A nanobody against a TfoX N-terminal domain-containing protein

The surface covered by this nanobody lay on a TfoX N-terminal domain-containing protein from Bacteroidota. It was mostly helical, with some adjoining loop, and it presented several acidic side chains along with a tyrosine and a tryptophan. All structures and effects on binding described here came from computation, and none was measured.

Target sequence: MAINQSQLDFIIDQLDGIGEFTHKRMFGGVGFFKDGIMFALLGNGIFNLRVDETNQEDFSAYGMKRFLATEEKKGLPYYEVPVDILEDKDQLTEWALKAFEVAVINKKK

Starting nanobody: QVQLQESGGGLVQPGGSLRLSCAASGSAVSILVIGWYRQPPGKQREWVATITRKGRLKYADSVKGRFAISRDNAKNTVYLQMNDLKPEDTAVYYCNALKRFTHSWGQGTQVTVSS

Backbone model:
Amino acid sequence: MAINQSQLDFIIDQLDGIGEFTHKRMFGGVGFFKDGIMFALLGNGIFNLRVDETNQEDFSAYGMKRFLATEEKKGLPYYEVPVDILEDKDQLTEWALKAFEVAVINKKK
Amino acid sequence: QVQLQESGGGLVQPGGSLRLSCAASGSAVSILVIGWYRQPPGKQREWVATITRKGRLKYADSVKGRFAISRDNAKNTVYLQMNDLKPEDTAVYYCNALKRFTHSWGQGTQVTVSS
Repeated sequence: MAINQSQLDFIIDQLDGIGEFTHKRMFGGVGFFKDGIMFALLGNGIFNLRVDETNQEDFSAYGMKRFLATEEKKGLPYYEVPVDILEDKDQLTEWALKAFEVAVINKKK
Repeated sequence: QVQLQESGGGLVQPGGSLRLSCAASGSAVSILVIGWYRQPPGKQREWVATITRKGRLKYADSVKGRFAISRDNAKNTVYLQMNDLKPEDTAVYYCNALKRFTHSWGQGTQVTVSS
């Protein structure tokens, strides 16, 4: 899937409250990294944040789905960010920093 | 802090209608994300519908066109209008409020759709 540059630019601007981060093109999408740890991804035109059992219910409350999940597959540990959150810089900052905390706790590699 | 009380459950024939209410206290519903979930017999709880702070509505595919969520700020209450009910809609229905990473749940109300 091709990367929409306007969408990417919008997401980068909306994340300015989290401090320094980087992004890298990945197969079919973009990975977002803070302190070398991936906390978000843009895949299939959908911006997603890192989740585990501590924050995934926040996304489910908005009816959001796990990235690449199907009836047969669990998908990746990333959930679509609700439009209400993505459009609100202050809330997105809170959600993204929590996703970063989740990513830090769950780093294994 | 946020407390939720569901009501309006009951026994109804297939094709019938019910309106569930979720009365909130401890916070205004206008600043909460309010959703309905249900737990069918022997199954895990599943998301049904949500109304966001800005009033956006979302529905699970299984209930689209049959269920409608709405909010009455003056009564501090969220409703789930359930039409064309089917036996598979039988479940305990729970209201959930999300306020800044904190979820509050009601006690649930039983909906039974049976002949």

Residues were numbered sequentially along each chain, not by an antibody scheme. In the starting model, binder Val33 in CDR1 rested on target Tyr62, and framework Trp47 on target Gly63. CDR2 reached from target Ala61 and Met64 to the acidic pair Asp84 and Glu87. CDR3 covered parts of two helices, with its Arg100 forming a salt bridge to target Glu94. Each candidate was made from, and compared with, the baseline, meaning the best design up to that point.

The first candidate carried p.Phe101Tyr in CDR3 and was predicted to bind far worse. Binder Phe101 had lain against target Glu94, Trp95 and Lys98. Tyrosine added only a hydroxyl, which may have been costly to fit or bury there, but the candidate had no reliable binding mode in which to check this.

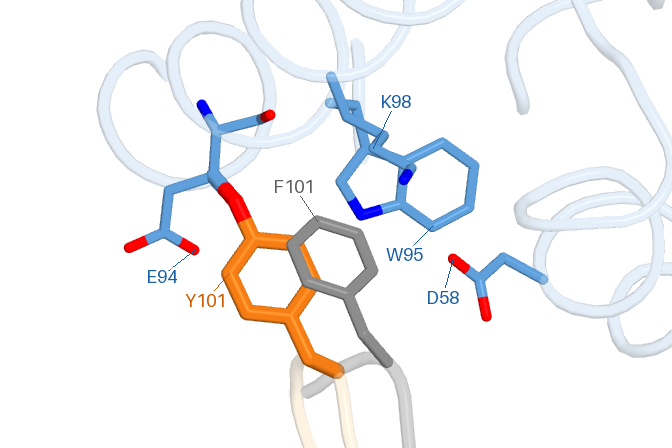
Binder p.Phe101Tyr, with the old side chain in gray, the new one in orange, and target Asp58, Glu94, Trp95 and Lys98 in blue. Throughout, dashed lines are the polar contacts of just the one model drawn; the discussion ignores those that don't recur across predictions.

With p.Leu32Ile in CDR1 and p.Thr102Arg in CDR3, predicted affinity was lower. Neither position touched the target consistently before or after mutation. Elsewhere, binder Lys58 lost its contact with target Met64, but the contacts did not show which mutation was responsible.

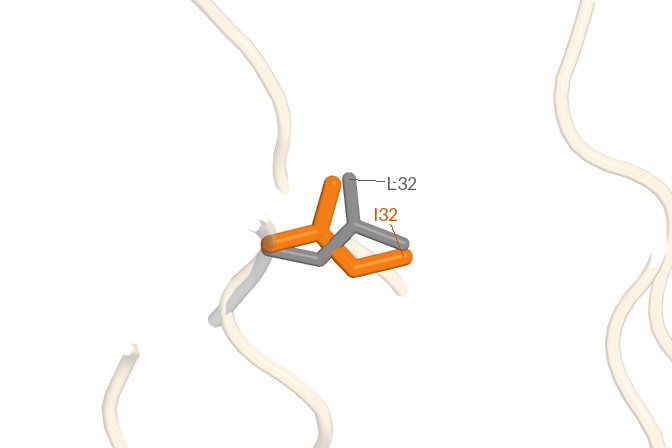
Binder p.Leu32Ile, with no target residue near enough to draw.

The CDR2 mutation p.Arg56Gly was expected to reduce affinity greatly. Binder Arg56 had rested against target Val83 and Asp84 and formed salt bridges with Asp84 and Glu87, whereas the glycine candidate could not be placed with confidence. Losing both the long side chain and its complementary charge probably removed an anchor.

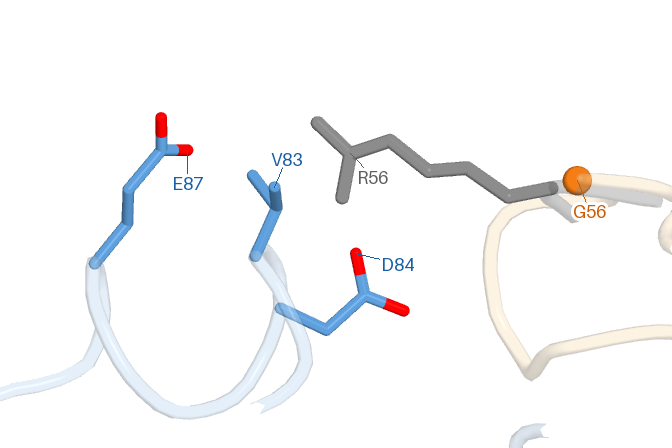
Binder p.Arg56Gly beside target Val83, Asp84 and Glu87.

With p.Leu98Ile in CDR3, predicted affinity decreased sharply. Binder Leu98 had fitted against target Asp58, Ala61 and Tyr62, and no dependable complex emerged with isoleucine. Because the two residues are alike in size and hydrophobicity, the likely difficulty was shape, as isoleucine branches closer to the backbone.

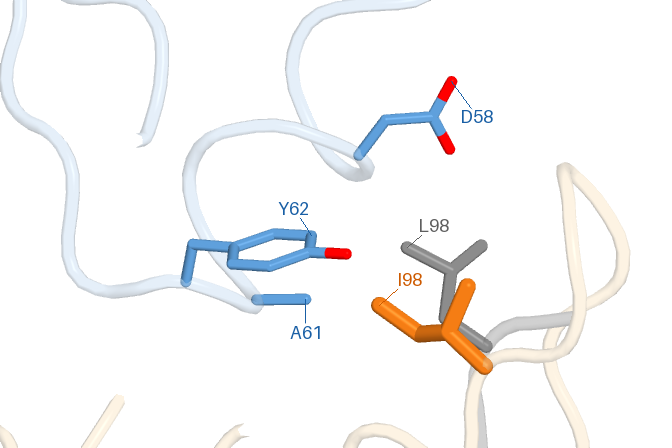
Binder p.Leu98Ile among target Asp58, Ala61 and Tyr62.

A candidate with p.Val33Ile in CDR1 was predicted to bind much worse. Valine had contacted target Tyr62, and there may have been no room for another carbon beside that ring. The new contacts remained unknown because the model was too uncertain.

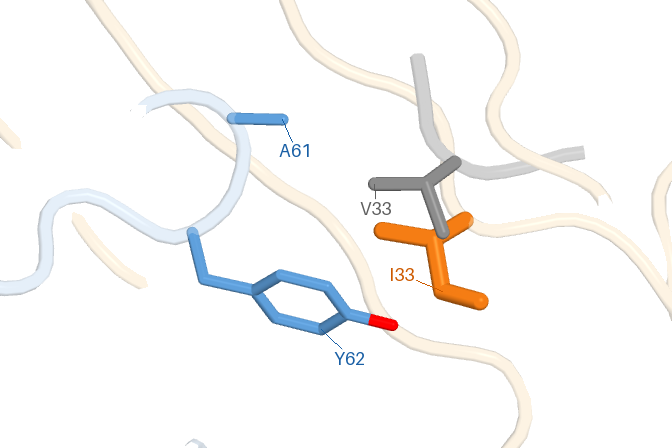
Binder p.Val33Ile next to target Ala61 and Tyr62.

The charge reversal p.Lys58Glu in CDR2 left predicted affinity about the same. Lysine had leaned on target Met64, while glutamate only grazed target Tyr62. Binder Lys54 also took over from Thr52 in packing against target Asp84. The positive charge at binder position 58 seemed dispensable, but the baseline kept its lysine.

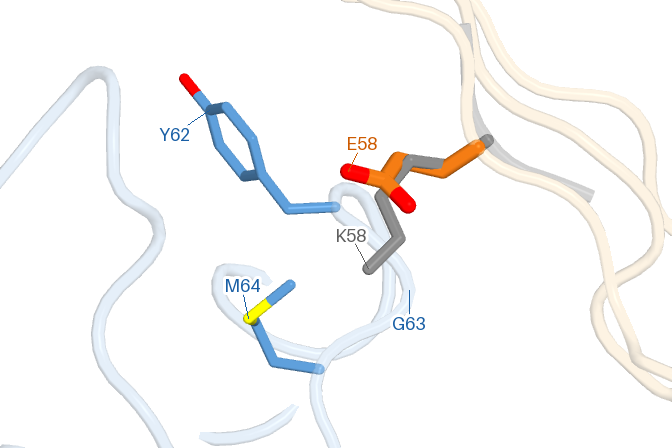
Binder p.Lys58Glu near target Tyr62, Gly63 and Met64.

Together, p.Thr52Glu in CDR2 and p.His103Ser in CDR3 were expected to reduce affinity severely. Binder Thr52 had touched target Tyr62 and hydrogen-bonded to Asp84, while binder His103 had lain against target Glu57 and hydrogen-bonded to Asp58. The candidate had no trustworthy placement. Glutamate may have been repelled by Asp84, and serine may have been too short to replace histidine, but their effects could not be separated.

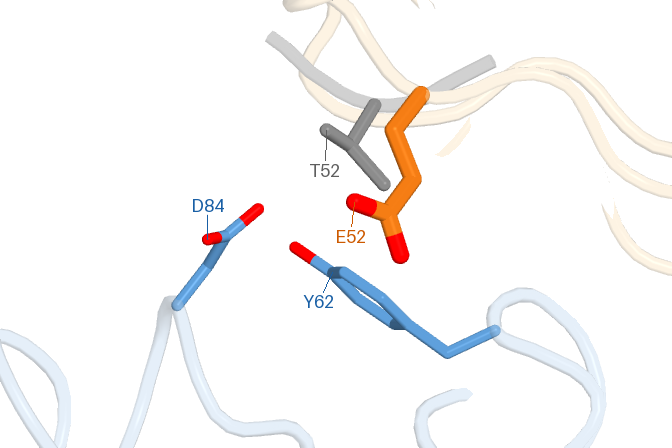
Binder p.Thr52Glu beside target Tyr62 and Asp84.

The CDR2 mutation p.Arg53Ser was expected to enhance affinity. Arginine had merely brushed target Gln91, and serine made no lasting contact. The gains appeared nearby, where binder Lys54 met target Asp84 and binder Lys58 met target Gly63. Removing a bulky, little-used side chain may have let the loop settle in this setting. This candidate became the baseline.

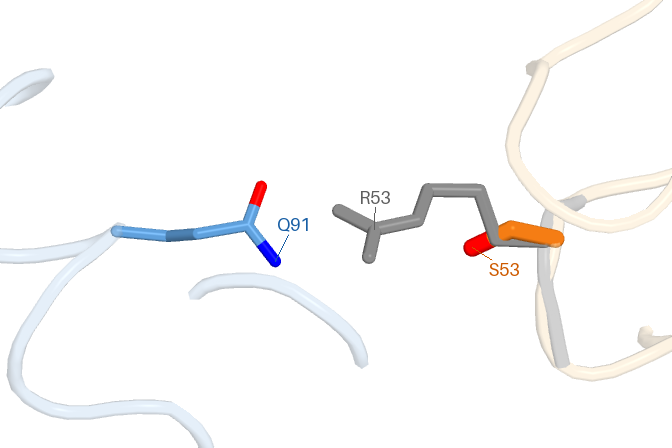
Binder p.Arg53Ser with target Gln91.

For p.Leu98Met in CDR3, predicted affinity was lower. Methionine kept the leucine's contacts with target Asp58, Ala61 and Tyr62 and also reached Trp95, while binder Tyr37 gained a hydrogen bond to the backbone of target Ala61. These added contacts did not explain the decline, although immobilizing a more flexible side chain may have carried a cost.

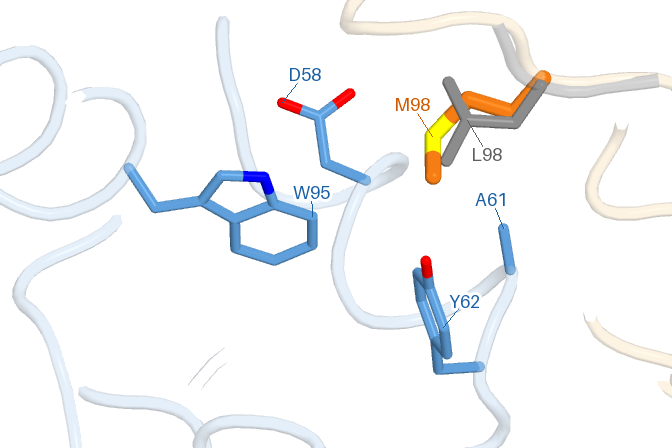
Binder p.Leu98Met among target Asp58, Ala61, Tyr62 and Trp95.

Combining p.Thr50Met and p.Thr52Asp in CDR2 gave a candidate predicted to bind worse. Binder position 50 exchanged a hydrogen bond to the backbone of target Ala61 for packing against Tyr62. Binder position 52 lost its hydrogen bond to target Asp84 and instead set a negative charge beside it. That uncompensated repulsion may have outweighed new hydrogen bonds from binder Tyr37 to target Glu57 and from binder Trp47 to the backbone of target Ser60.

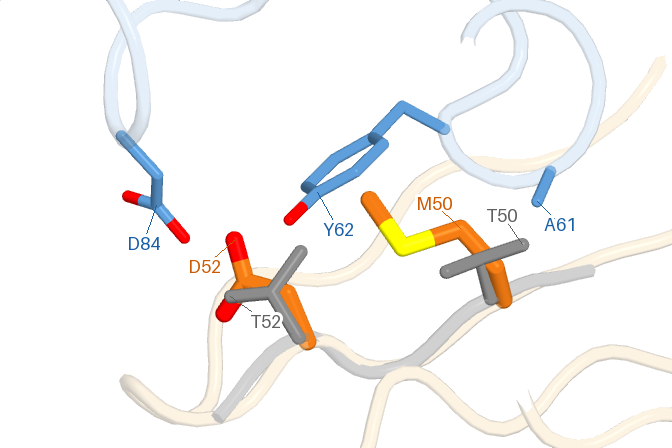
Binder p.Thr52Asp and p.Thr50Met with target Ala61, Tyr62 and Asp84.

When p.Thr50Met in CDR2 was paired with p.Phe101Met in CDR3, predicted affinity increased. Binder Met50 again traded the threonine's hydrogen bond for contact with target Tyr62, and binder Met101 preserved the phenylalanine's contacts with target Glu94, Trp95 and Lys98. Binder Leu32 now reached target Gln91, and binder Trp47 touched target Ala61 and hydrogen-bonded to its backbone, although binder Leu98 drew away from Ala61 and Tyr62. Pliable, nonpolar methionines plausibly suited the two aromatic rings, but neither mutation could be credited alone. Both joined Ser53 in the baseline.

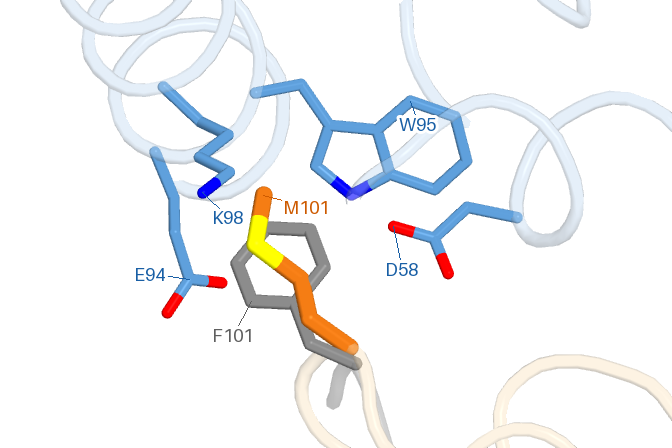
Binder p.Phe101Met with target Asp58, Glu94, Trp95 and Lys98.

The CDR2 mutation p.Met50Asp made predicted affinity far lower. Methionine had covered target Tyr62, and the aspartate candidate yielded no reliable complex. A short, charged side chain probably gave up that packing and was costly to withdraw from water.

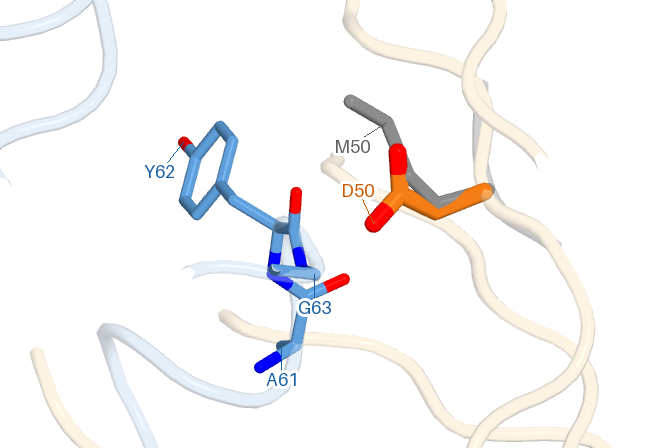
Binder p.Met50Asp, superimposed on the baseline's pose, with target Ala61, Tyr62 and Gly63.

A candidate bearing p.Thr52Asp in CDR2 and p.Leu98Met in CDR3 was predicted to bind much worse. Aspartate again replaced a hydrogen bond to target Asp84 with a like charge. Binder Leu98 had contacted target Asp58 and Trp95, whereas methionine contacted Asp58, Ala61 and Tyr62. Binder Leu32 lost target Gln91, and binder Arg56 lost target Val83. Both mutations may have contributed, since this methionine had already been unfavorable alone.

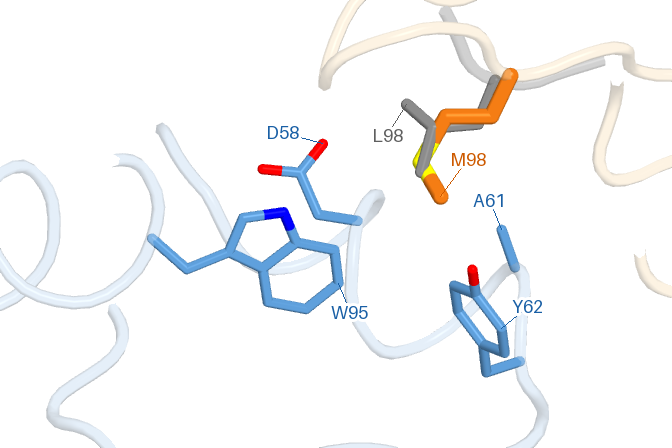
Binder p.Leu98Met beside target Asp58, Ala61, Tyr62 and Trp95.

With p.Lys58Ser in CDR2 and p.His103Ser in CDR3, predicted affinity decreased steeply. In the baseline, binder Lys58 hydrogen-bonded to the backbone of target Gly63 and rested on Met64, while binder His103 engaged target Glu57 and Asp58. Neither serine held a contact, and the nanobody sat differently on the target. Shortening both side chains probably removed supports that had set its orientation.

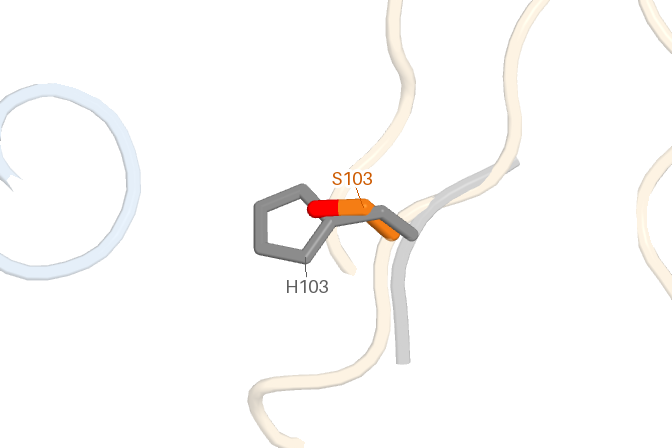
Binder p.His103Ser, with the old binder superimposed on the new pose and no target residue near enough to draw.

The pairing of p.Leu32Phe in CDR1 with p.Thr52Asp in CDR2 was expected to reduce affinity greatly. Phenylalanine lost the leucine's contact with target Gln91, and aspartate faced the charge of target Asp84 where threonine had made a hydrogen bond. Binder Trp47, Lys54 and Arg56 lost packing against target Tyr62, Asp84 and Val83, respectively. Binder Leu98 regained target Ala61 and Tyr62, and binder Trp105 met target Glu57, but these gains were apparently insufficient.

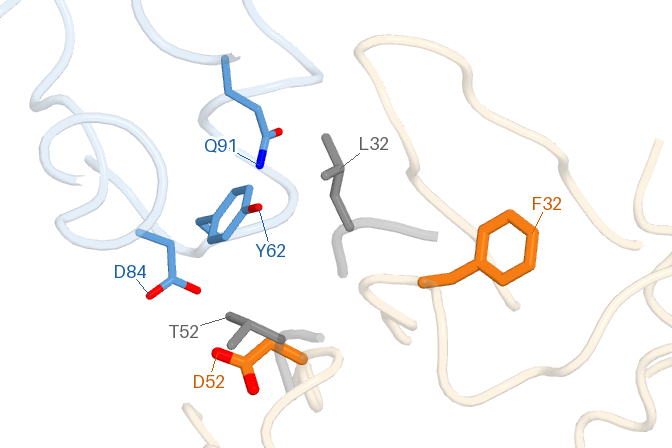
Binder p.Thr52Asp and p.Leu32Phe with target Tyr62, Asp84 and Gln91.

The CDR2 reversion p.Ser53Arg left predicted affinity essentially unchanged. Neither residue engaged the target consistently, although binder Val33 gained contact with target Ala61 and binder Tyr37 with target Glu57. The earlier advantage of serine thus seemed to depend on the surrounding sequence. The baseline retained Ser53.

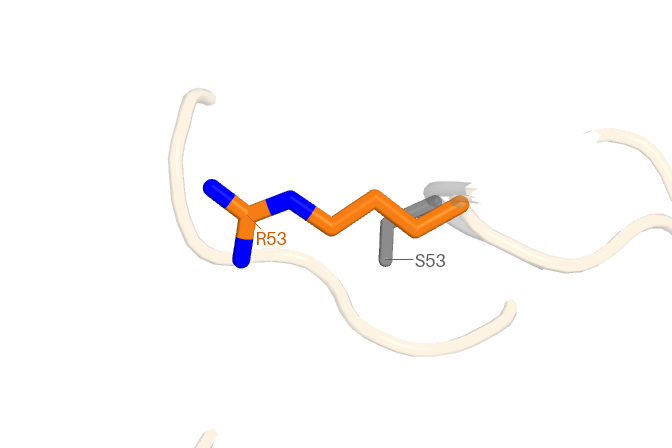
Binder p.Ser53Arg, with no target residue close enough to show.

When p.Thr52Asp and p.Ser53Arg were made together in CDR2, predicted affinity was higher. Binder Asp52 gave up the threonine's hydrogen bond and still lay against the like charge of target Asp84. Unlike the idle serine, however, binder Arg53 packed against Asp84, hydrogen-bonded to its backbone, and formed salt bridges with both it and target Asp88. Binder Val33 and Tyr37 gained the same contacts as with the reversion alone, while binder Lys54 left Asp84 and binder Lys58 lost its hydrogen bond to target Gly63. Since arginine alone had been neutral, and every earlier candidate with Asp52 had been unfavorable, the mutations appeared to cooperate. Aspartate may have positioned the arginine, which in turn offset the repulsion. Both were kept.

This candidate was the best overall and was predicted to bind far better than the starting nanobody, with a confidently modelled interface. It differed from the start by p.Thr50Met, p.Thr52Asp and p.Phe101Met, position 53 having returned to arginine.

Final nanobody: QVQLQESGGGLVQPGGSLRLSCAASGSAVSILVIGWYRQPPGKQREWVAMIDRKGRLKYADSVKGRFAISRDNAKNTVYLQMNDLKPEDTAVYYCNALKRMTHSWGQGTQVTVSS

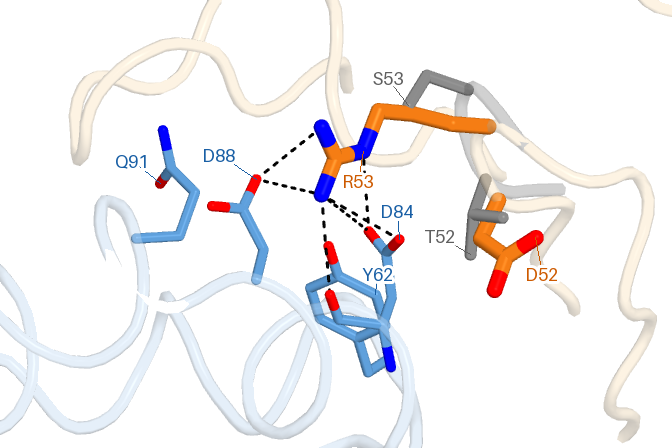
Binder p.Thr52Asp and p.Ser53Arg with target Tyr62, Asp84, Asp88 and Gln91.



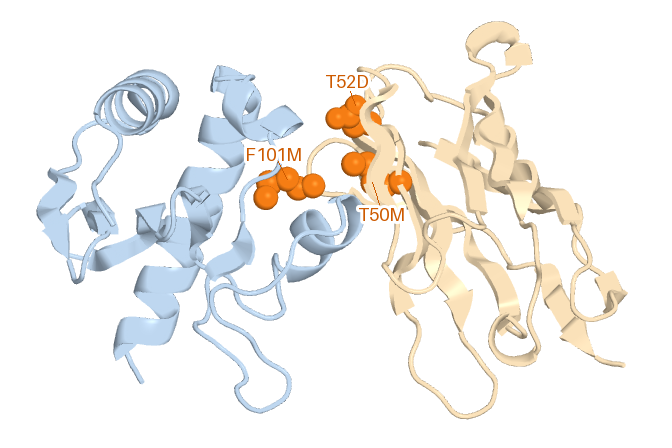
The whole final complex, with the target in pale blue, the binder in pale orange, and side chains that differ from the start as orange spheres.

Against this target, the predictions favored long, positive CDR2 side chains facing the acidic patch of Asp84, Glu87 and Asp88. Binder Arg53, Lys54 and Arg56 supplied those salt bridges, and an acid at binder position 52 was favored only as aspartate alongside Arg53. Around target Tyr62 and Trp95, they favored nonpolar side chains of particular shape: binder Val33, Leu98, and the pair Met50 and Met101. Hydrogen bonds from binder Tyr37, Trp47 and His103, and the salt bridge from binder Arg100 to target Glu94, supported this packing.

The predictions disfavored isoleucine at binder position 33, isoleucine or methionine at 98, tyrosine at 101, aspartate at 50 and glycine at 56. They also disfavored both candidates that shortened binder His103, although that mutation was never made alone. Near the target's aromatic rings, even conservative substitutions could carry a large predicted cost.